# Side-chain swaps in a minibinder against a dioxygenase beta subunit

The starting design is a 78-residue minibinder that lays its fourth and fifth helices against the beta subunit of an aromatic-ring-hydroxylating dioxygenase from Pseudomonadota. All structures and outcomes here are computed predictions, not measurements, and real binding may differ.

Target sequence: MTAMIRTAETDIALRGRVRDLYDAYYDTLDDVRLTDWPDFFMADCLYRVIPRENFERGYTLSTMQAESRGMLQDRVTGLTTTQMYAPRYYRRFPGPLRISAGPEGIRTRHNLLIVQTLIDRQSEIVLSAVCHDRIVEEDGRLYFAERIVVIDSEMIPNSLIYPA

Starting design: GLSLEEAREILLEEAPDVVESEDFQKLFDTLMSNPQYFFIRMDFANALSRIFRKNPGDKEKIKEIAELAVRLFLRQIQ

A model of the two together, with the target as the first chain:
């Protein structure tokens, strides 16, 4: 059997599992369940927020990068012990998923819009991006091995405080 | 990981013109003086650390990429 003989039902099931992963991921972040966030990633992973220009040129200069689940956990510790930011809500709006299975896992691509709302302020776009992710299966569960968030603007108002 | 102060010391040795630039001085002073930029300070230090690790001894390349990093992170605090 080869990858070319996969059935439509198998493809639907794979898409459903991937969709469930993203639904859980974005719910977790939107609900500010930060201690759960690193658990979506493999222990050995790459999380990168990188300007479009750098991504397209092959530069690895990122605005934020974590190279392990441990580094993501460190960022969460910083977020949960810091009280220097005005209260706000983030809402993530992922676009349709493009999904491609291959020998190194499941590669996906989707647009991402993040809206921020500060107390007494109108909601505003804080991030417009394309996400290039690689998802792998371990013990029957899907995890991010890579999540590359390619941002359209280097000018993120007051920094992107919470994760994408 | 490297603190931003430690990264500055290495950069001063590897690419002093970057450290002496007005843009770097503004960025460094702002990040060190304003606790609300804690994550930007950490991310900038980590970016510099990666530049040093990936370009050991290559002062010209370190200067080039560090200048790009300064521009990128200045935009984060505007």
């Amino acid at each position: 059997m080869t990858a070319m003989i996969r059935t439509a039902e198998t493809d639907i099931a794979l898409r459903g599992r991937v969709r469930d992963l993203y639904d859980a991921y974005y719910d977790t972040l939107d609900d500010v369940r930060l201690t759960d966030w690193p658990d979506f990633f493999m222990a050995d992973c790459l999380y990168r927020v990188i300007p479009r220009e750098n991504f397209e040129r092959g530069y690895t200069l990122s605005t934020m990068q974590a190279e392990s689940r441990g580094m993501l956990q460190d960022r969460v510790t910083g977020l949960t012990t810091t009280q220097m930011y005005a209260p706000r809500y983030y809402r993530r709006f992922p676009g349709p998923l493009r999904i491609s299975a291959g020998p190194e896992g499941i590669r996906t691509r989707h647009n991402l819009l993040i809206v921020q709302t500060l107390i007494d302020r109108q909601s505003e776009i804080v991030l417009s991006a394309v996400c290039h992710d690689r998802i792998v299966e371990e013990d029957g569960r899907l995890y991010f091995a890579e999540r590359i968030v390619v941002i359209d603007s280097e000018m993120i108002p007051n920094s992107l405080i919470y994760p994408a | 990981g490297l603190s931003l102060e430690e990264a500055r010391e290495i950069l001063l040795e590897e690419a002093p013109d970057v450290v002496e630039s007005e843009d770097f001085q503004k960025l460094f002073d702002t990040l060190m003086s304003n606790p609300q930029y804690f994550f930007i300070r950490m991310d900038f230090a980590n970016a510099l650390s990666r530049i040093f690790r990936k370009n050991p001894g290559d002062k010209e390349k370190i200067k080039e990429i560090a200048e790009l990093a300064v521009r990128l992170f200045l935009r984060q605090i505007q």

On binder helix 4, F39 rests among target R75, G78, L79 and Y85, while D43 and R53 form salt bridges with target R75 and E67, respectively. The preceding loop meets target M84 and Y85. On helix 5, L72 lies against target P51, L61, T63 and E154, and the binder's own R75 pairs with target E154. Swaps always refer to binder residues, and each step starts from the current lead, the best design so far.

## Helix 4 and the target's L79 patch

Step 1 combines P35A, F39I, I65V and R71N, and is notable for a predicted weakening of binding. Binder I39 keeps target G78, L79 and Y85 but loses target R75, suggesting that isoleucine covers less of this patch than a ring does. Binder A35 still meets target M84, and positions 65 and 71 have little or no contact. The starting design remains the current lead.

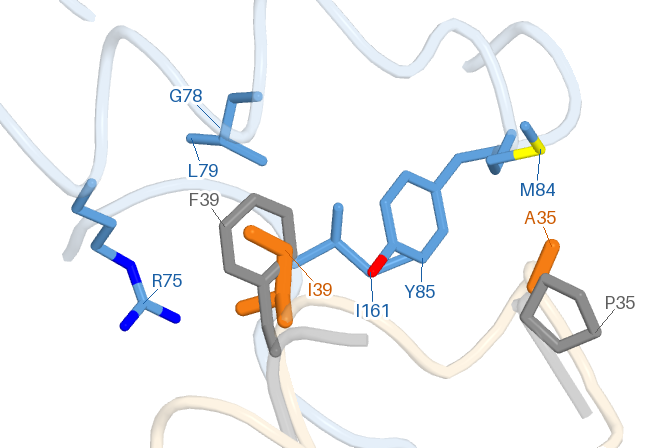
F39I and P35A beside target R75, L79, M84 and Y85, with old side chains gray, new ones orange and target residues blue. Each close-up shows one of several predicted models, with close polar atoms joined by dashes; the text goes by what most predictions agree on, which may be fewer bonds.

In step 2, the F39R, R50N and R75Y variant loses much of its predicted strength against the current lead. It cannot be placed reliably, so its contacts are unknown. Plausibly, a positive charge sits poorly near target L79 and R75, and tyrosine cannot replace the salt bridge to target E154.

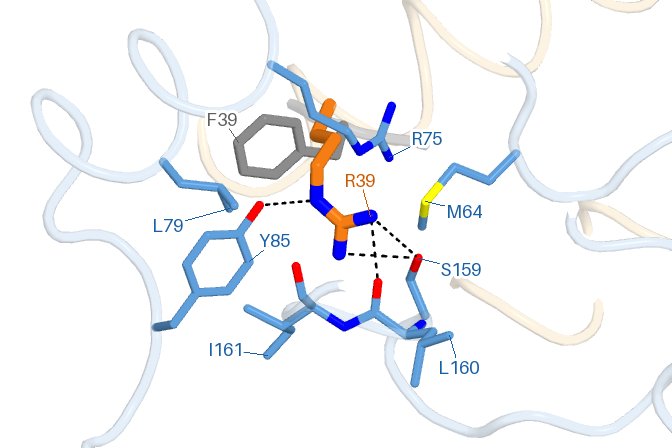
F39R with target R75, L79, Y85 and I161.

## The target's S159 loop and Y59 edge

Step 3 introduces I40V and L68R and is flagged for a predicted affinity gain. Binder V40 touches target N158 as well as S159. Where L68 only grazed the target, R68 lies against target Y59 and hydrogen-bonds to it. Binder Q36 and D43 also gain hydrogen bonds to target N158 and S159, respectively, perhaps because the smaller valine lets that loop settle closer. Both swaps are carried forward.

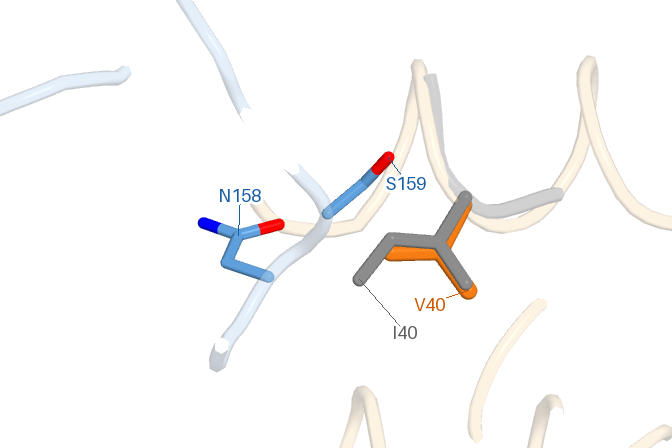
I40V beside target N158 and S159.

For step 4, with Q36E, D43N and R75K, the computed verdict is an improved binder. Binder N43 trades the salt bridge with target R75 for hydrogen bonds to target R75, S159 and the backbone of T63 and S159. An amide donates as well as accepts hydrogen bonds, which may suit this site better than a carboxylate.

Binder K75 preserves the bridge to target E154, and E36 keeps the backbone bond to target N158 but not Y85. Binder Q76 gains hydrogen bonds to target T63 and S159. All three swaps enter the current lead, with no way to divide the credit.

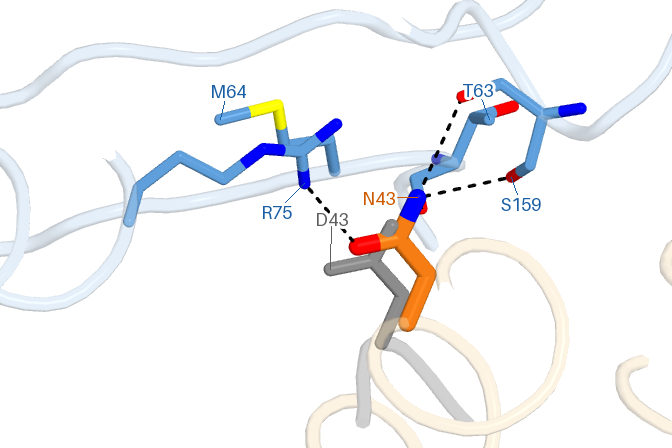
D43N among target T63, M64, R75 and S159.

Step 5 makes V40I, R68Q and K75R, and merits attention for an expected drop in binding. The restored I40 and R75 contact the same target residues as the side chains they replace, whereas Q68 only brushes target Y59 and L61. Binder E36 and Q76 lose their backbone bonds to target N158, which suggests a shift in seating. The swaps are discarded.

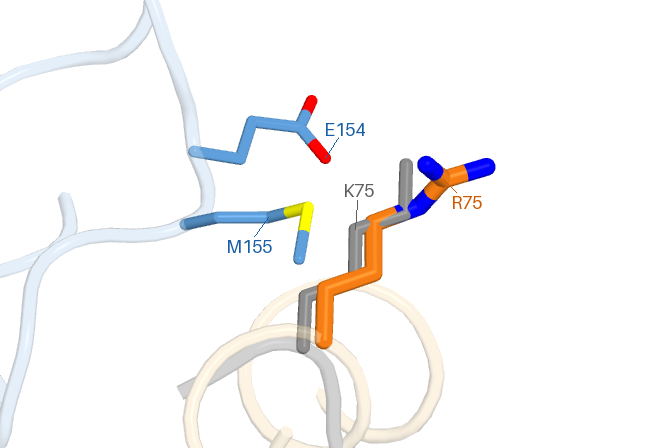
K75R beside target E154 and M155.

In step 6, the modelled interaction of the P35T, V40T and A69N variant is far weaker than the current lead's. Binder T40 gains a hydrogen bond to target S159 but leaves N158, and binder N43 loses a bond to that same serine, so the new hydroxyl may simply compete. Binder N69 and L72 both lose packing against target L61, a leucine that probably prefers nonpolar neighbours.

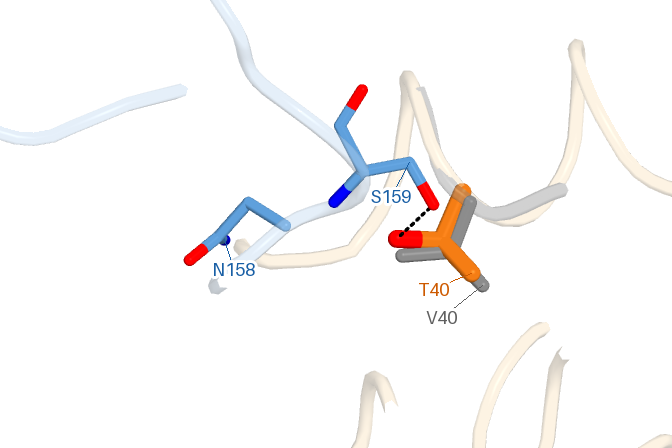
V40T beside target N158 and S159.

## The centre of helix 4

Step 7 brings E36R, N43D, R50T and F73H, and is flagged for a large predicted affinity loss. Binder D43 recovers the salt bridge with target R75 but gives up the hydrogen bonds to target T63 and S159, as does binder Q76. The smaller T50 and H73 hardly reach their respective target partners, Q65 and T63. This fits a preference for asparagine at position 43 without isolating it.

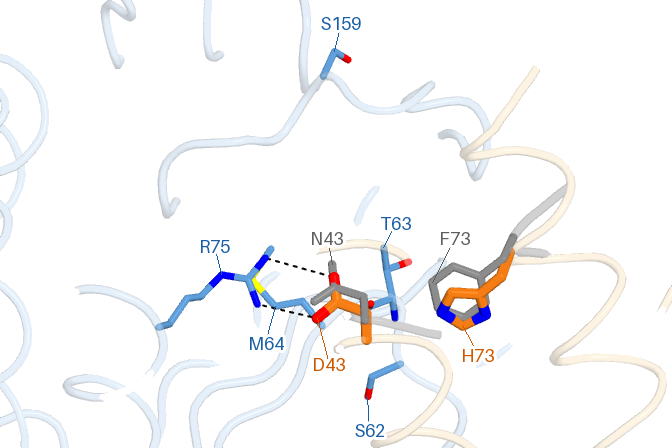
N43D and F73H with target T63, M64, R75 and S159.

For step 8, with E36D and F39L, the predicted verdict is an impaired binder. Both new residues make backbone bonds to target Y85. Leucine keeps target L79 and I161 but loses the ring's contacts with target R75, G78 and Q83, and binder N43 and Q76 lose bonds to target T63. Hydrophobicity alone seems insufficient at position 39.

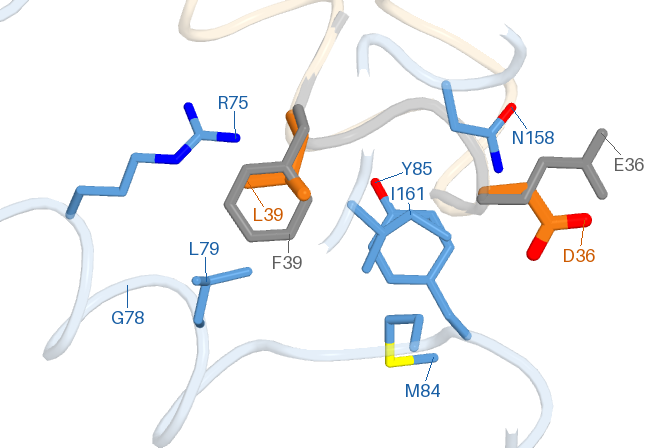
F39L and E36D with target R75, G78, L79, Y85 and N158.

Step 9 combines F39W, N43L, R53K and K75M, and is of interest because predicted binding falls sharply. No dependable binding arrangement emerges. Leucine cannot supply asparagine's side-chain hydrogen bonds, methionine has no charge to pair with target E154, and tryptophan may be too bulky, so any of these could contribute.

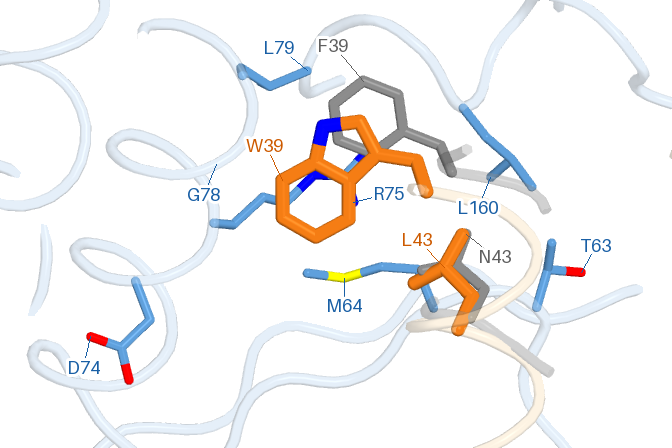
F39W and N43L with target T63, M64, R75 and L79.

## The loop before helix 4

In step 10, the E36T, Y37H, R68Y and A69K variant is expected to bind much more weakly than the current lead. Its position on the target is unresolved, so contacts cannot explain the result. The replaced residues had touched target N158 from the loop and target Y59 and L61 from helix 5.

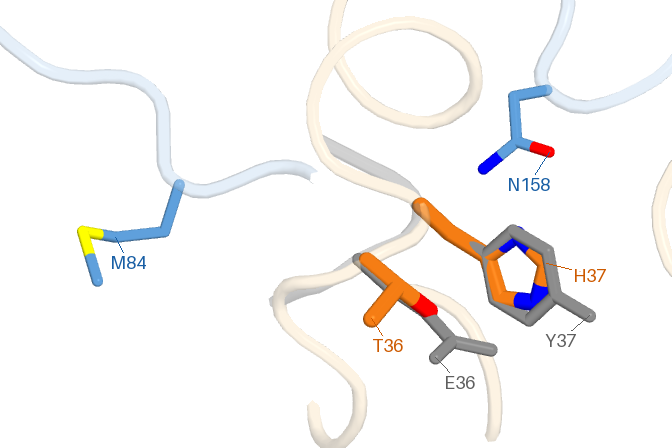
E36T and Y37H near target M84 and N158, with the variant laid onto the earlier design's pose.

Step 11 introduces Y37F, F38Y, K54D and E60A, and is flagged for a predicted rise in affinity. Binder F37 still lies against target N158, so that contact apparently needs no hydroxyl. The ring at position 38 moves from target Q83 to T82, while positions 54 and 60 have no lasting target contact before or after. These modest differences do not clearly explain the gain. All four swaps join the current lead.

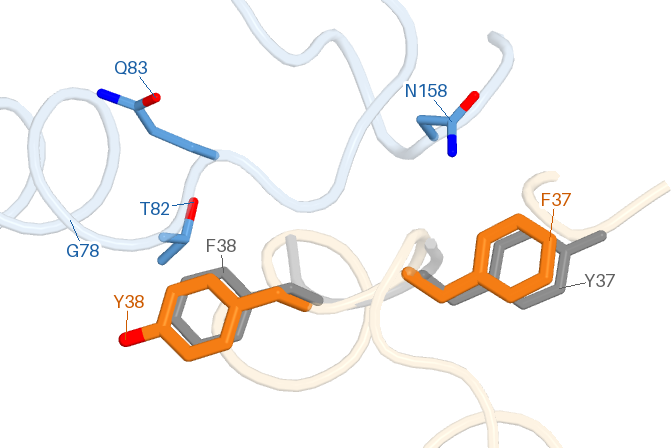
F38Y and Y37F with target G78, T82, Q83 and N158.

For step 12, with F37A and N43R, the modelled verdict is a poorer binder. Alanine gives up the ring's contact with target N158, and binder E36 loses its backbone bond there. Binder R43 keeps target M64 and reaches the backbone of target L160, but drops the bonds to target T63, R75 and S159. Arginine is probably too long for this site, and its charge may be unwelcome near target R75.

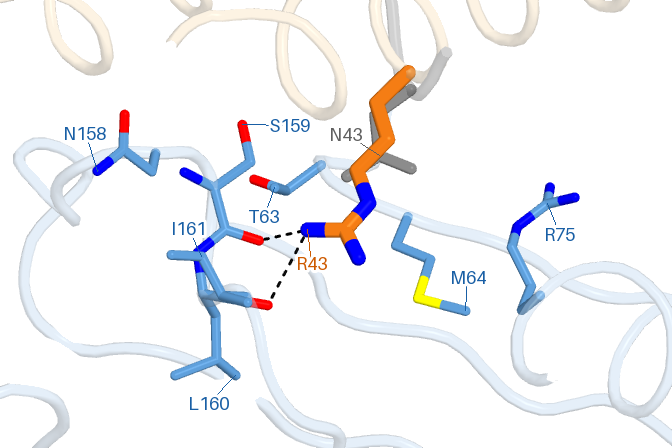
N43R among target T63, M64, R75, S159 and L160.

## The joint face of helices 4 and 5

Step 13 makes E36D, F39I, R50K and R68P, and deserves a look for its lower predicted binding. In the current lead, E36 lies against target Y85 and forms a salt bridge with target R88, and the shorter aspartate does neither. Binder I39 again misses target R75, this time along with G78, while K50 keeps target Q65. Proline may also strain helix 5.

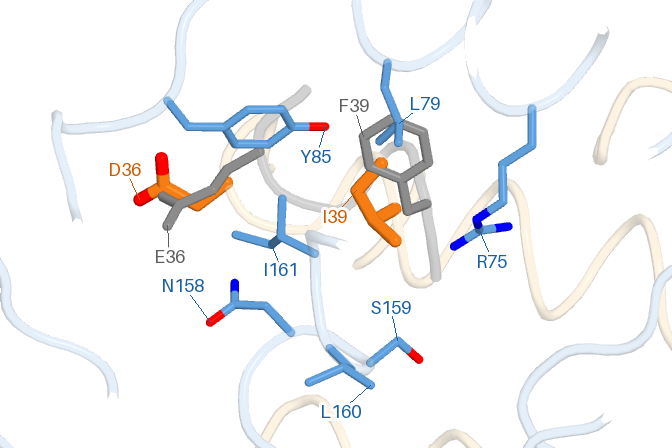
F39I and E36D with target R75, L79, Y85 and N158.

In step 14, the F39L, N43G and L72V variant falls far below the current lead in computed strength and has no trustworthy placement. Each swap shrinks a central side chain. Glycine removes the amide and may loosen helix 4, and valine may not span target P51, L61 and E154 as leucine does.

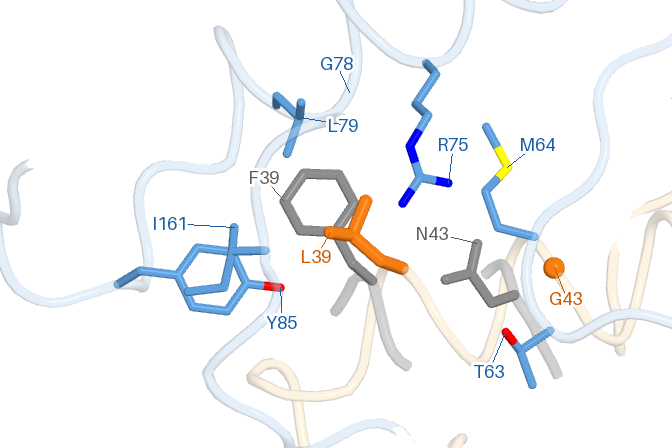
F39L and N43G with target T63, M64, R75, L79 and Y85.

Step 15 brings F37H, Y38S, R68Q and A69I, and is flagged for a steep predicted affinity loss. The complex is again too uncertain to read. Glutamine removes a positive charge close to target R57, but any benefit may be outweighed by altered packing at target N158 and T82, or by isoleucine crowding target L61.

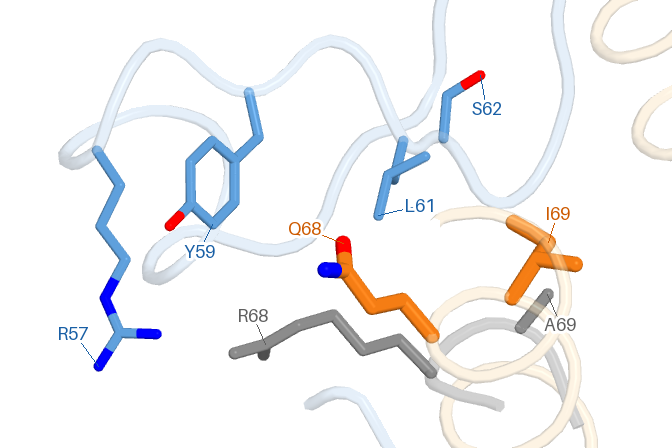
R68Q and A69I beside target R57, Y59, L61 and S62.

## The interface as a whole

The best design is the one from step 11, which is predicted to bind far better than the start. It carries I40V and L68R from step 3, Q36E, D43N and R75K from step 4, and Y37F, F38Y, K54D and E60A from step 11.

Final design: GLSLEEAREILLEEAPDVVESEDFQKLFDTLMSNPEFYFVRMNFANALSRIFRDNPGDKAKIKEIAERAVRLFLKQIQ

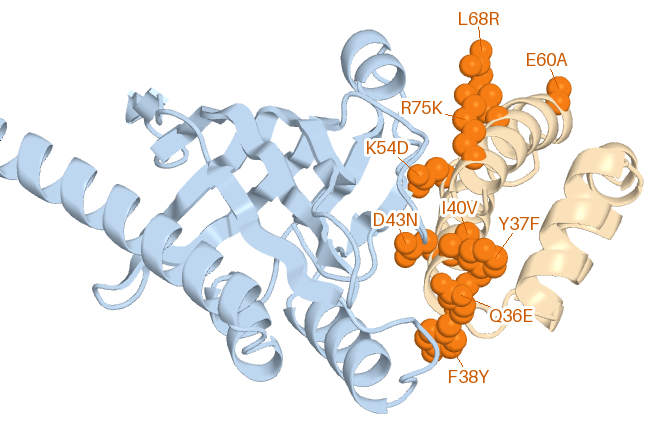
The final complex, with the target pale blue, the binder pale orange and side chains that differ from the start shown as orange spheres.

Because every step combines swaps, preferences at single positions are inferences. At the centre, the predictions favor phenylalanine at binder position 39, covering the target's L79 patch, and asparagine at 43, hydrogen-bonding to target T63, R75 and S159. Nearby, they favor a small nonpolar valine at 40, aromatic rings at 37 and 38, and a glutamate at 36 long enough to reach target R88. Binder R50 and R53 extend the contact to target Q65 and E67.

On helix 5, the predictions favor alanine at 69 and leucine at 72 against target L61, phenylalanine at 73 against target T63, a positive charge at 75 facing target E154, and glutamine at 76 bonding to the target's S159 loop. Arginine is retained at 68 despite its closeness to target R57.

The predictions disfavor variants that replace F39 with an aliphatic, charged or larger side chain, remove the amide at 43, enlarge A69 or neutralize position 75. An added salt bridge or hydrogen bond appears to be a poor trade when it costs the bonds around target T63, N158 and S159.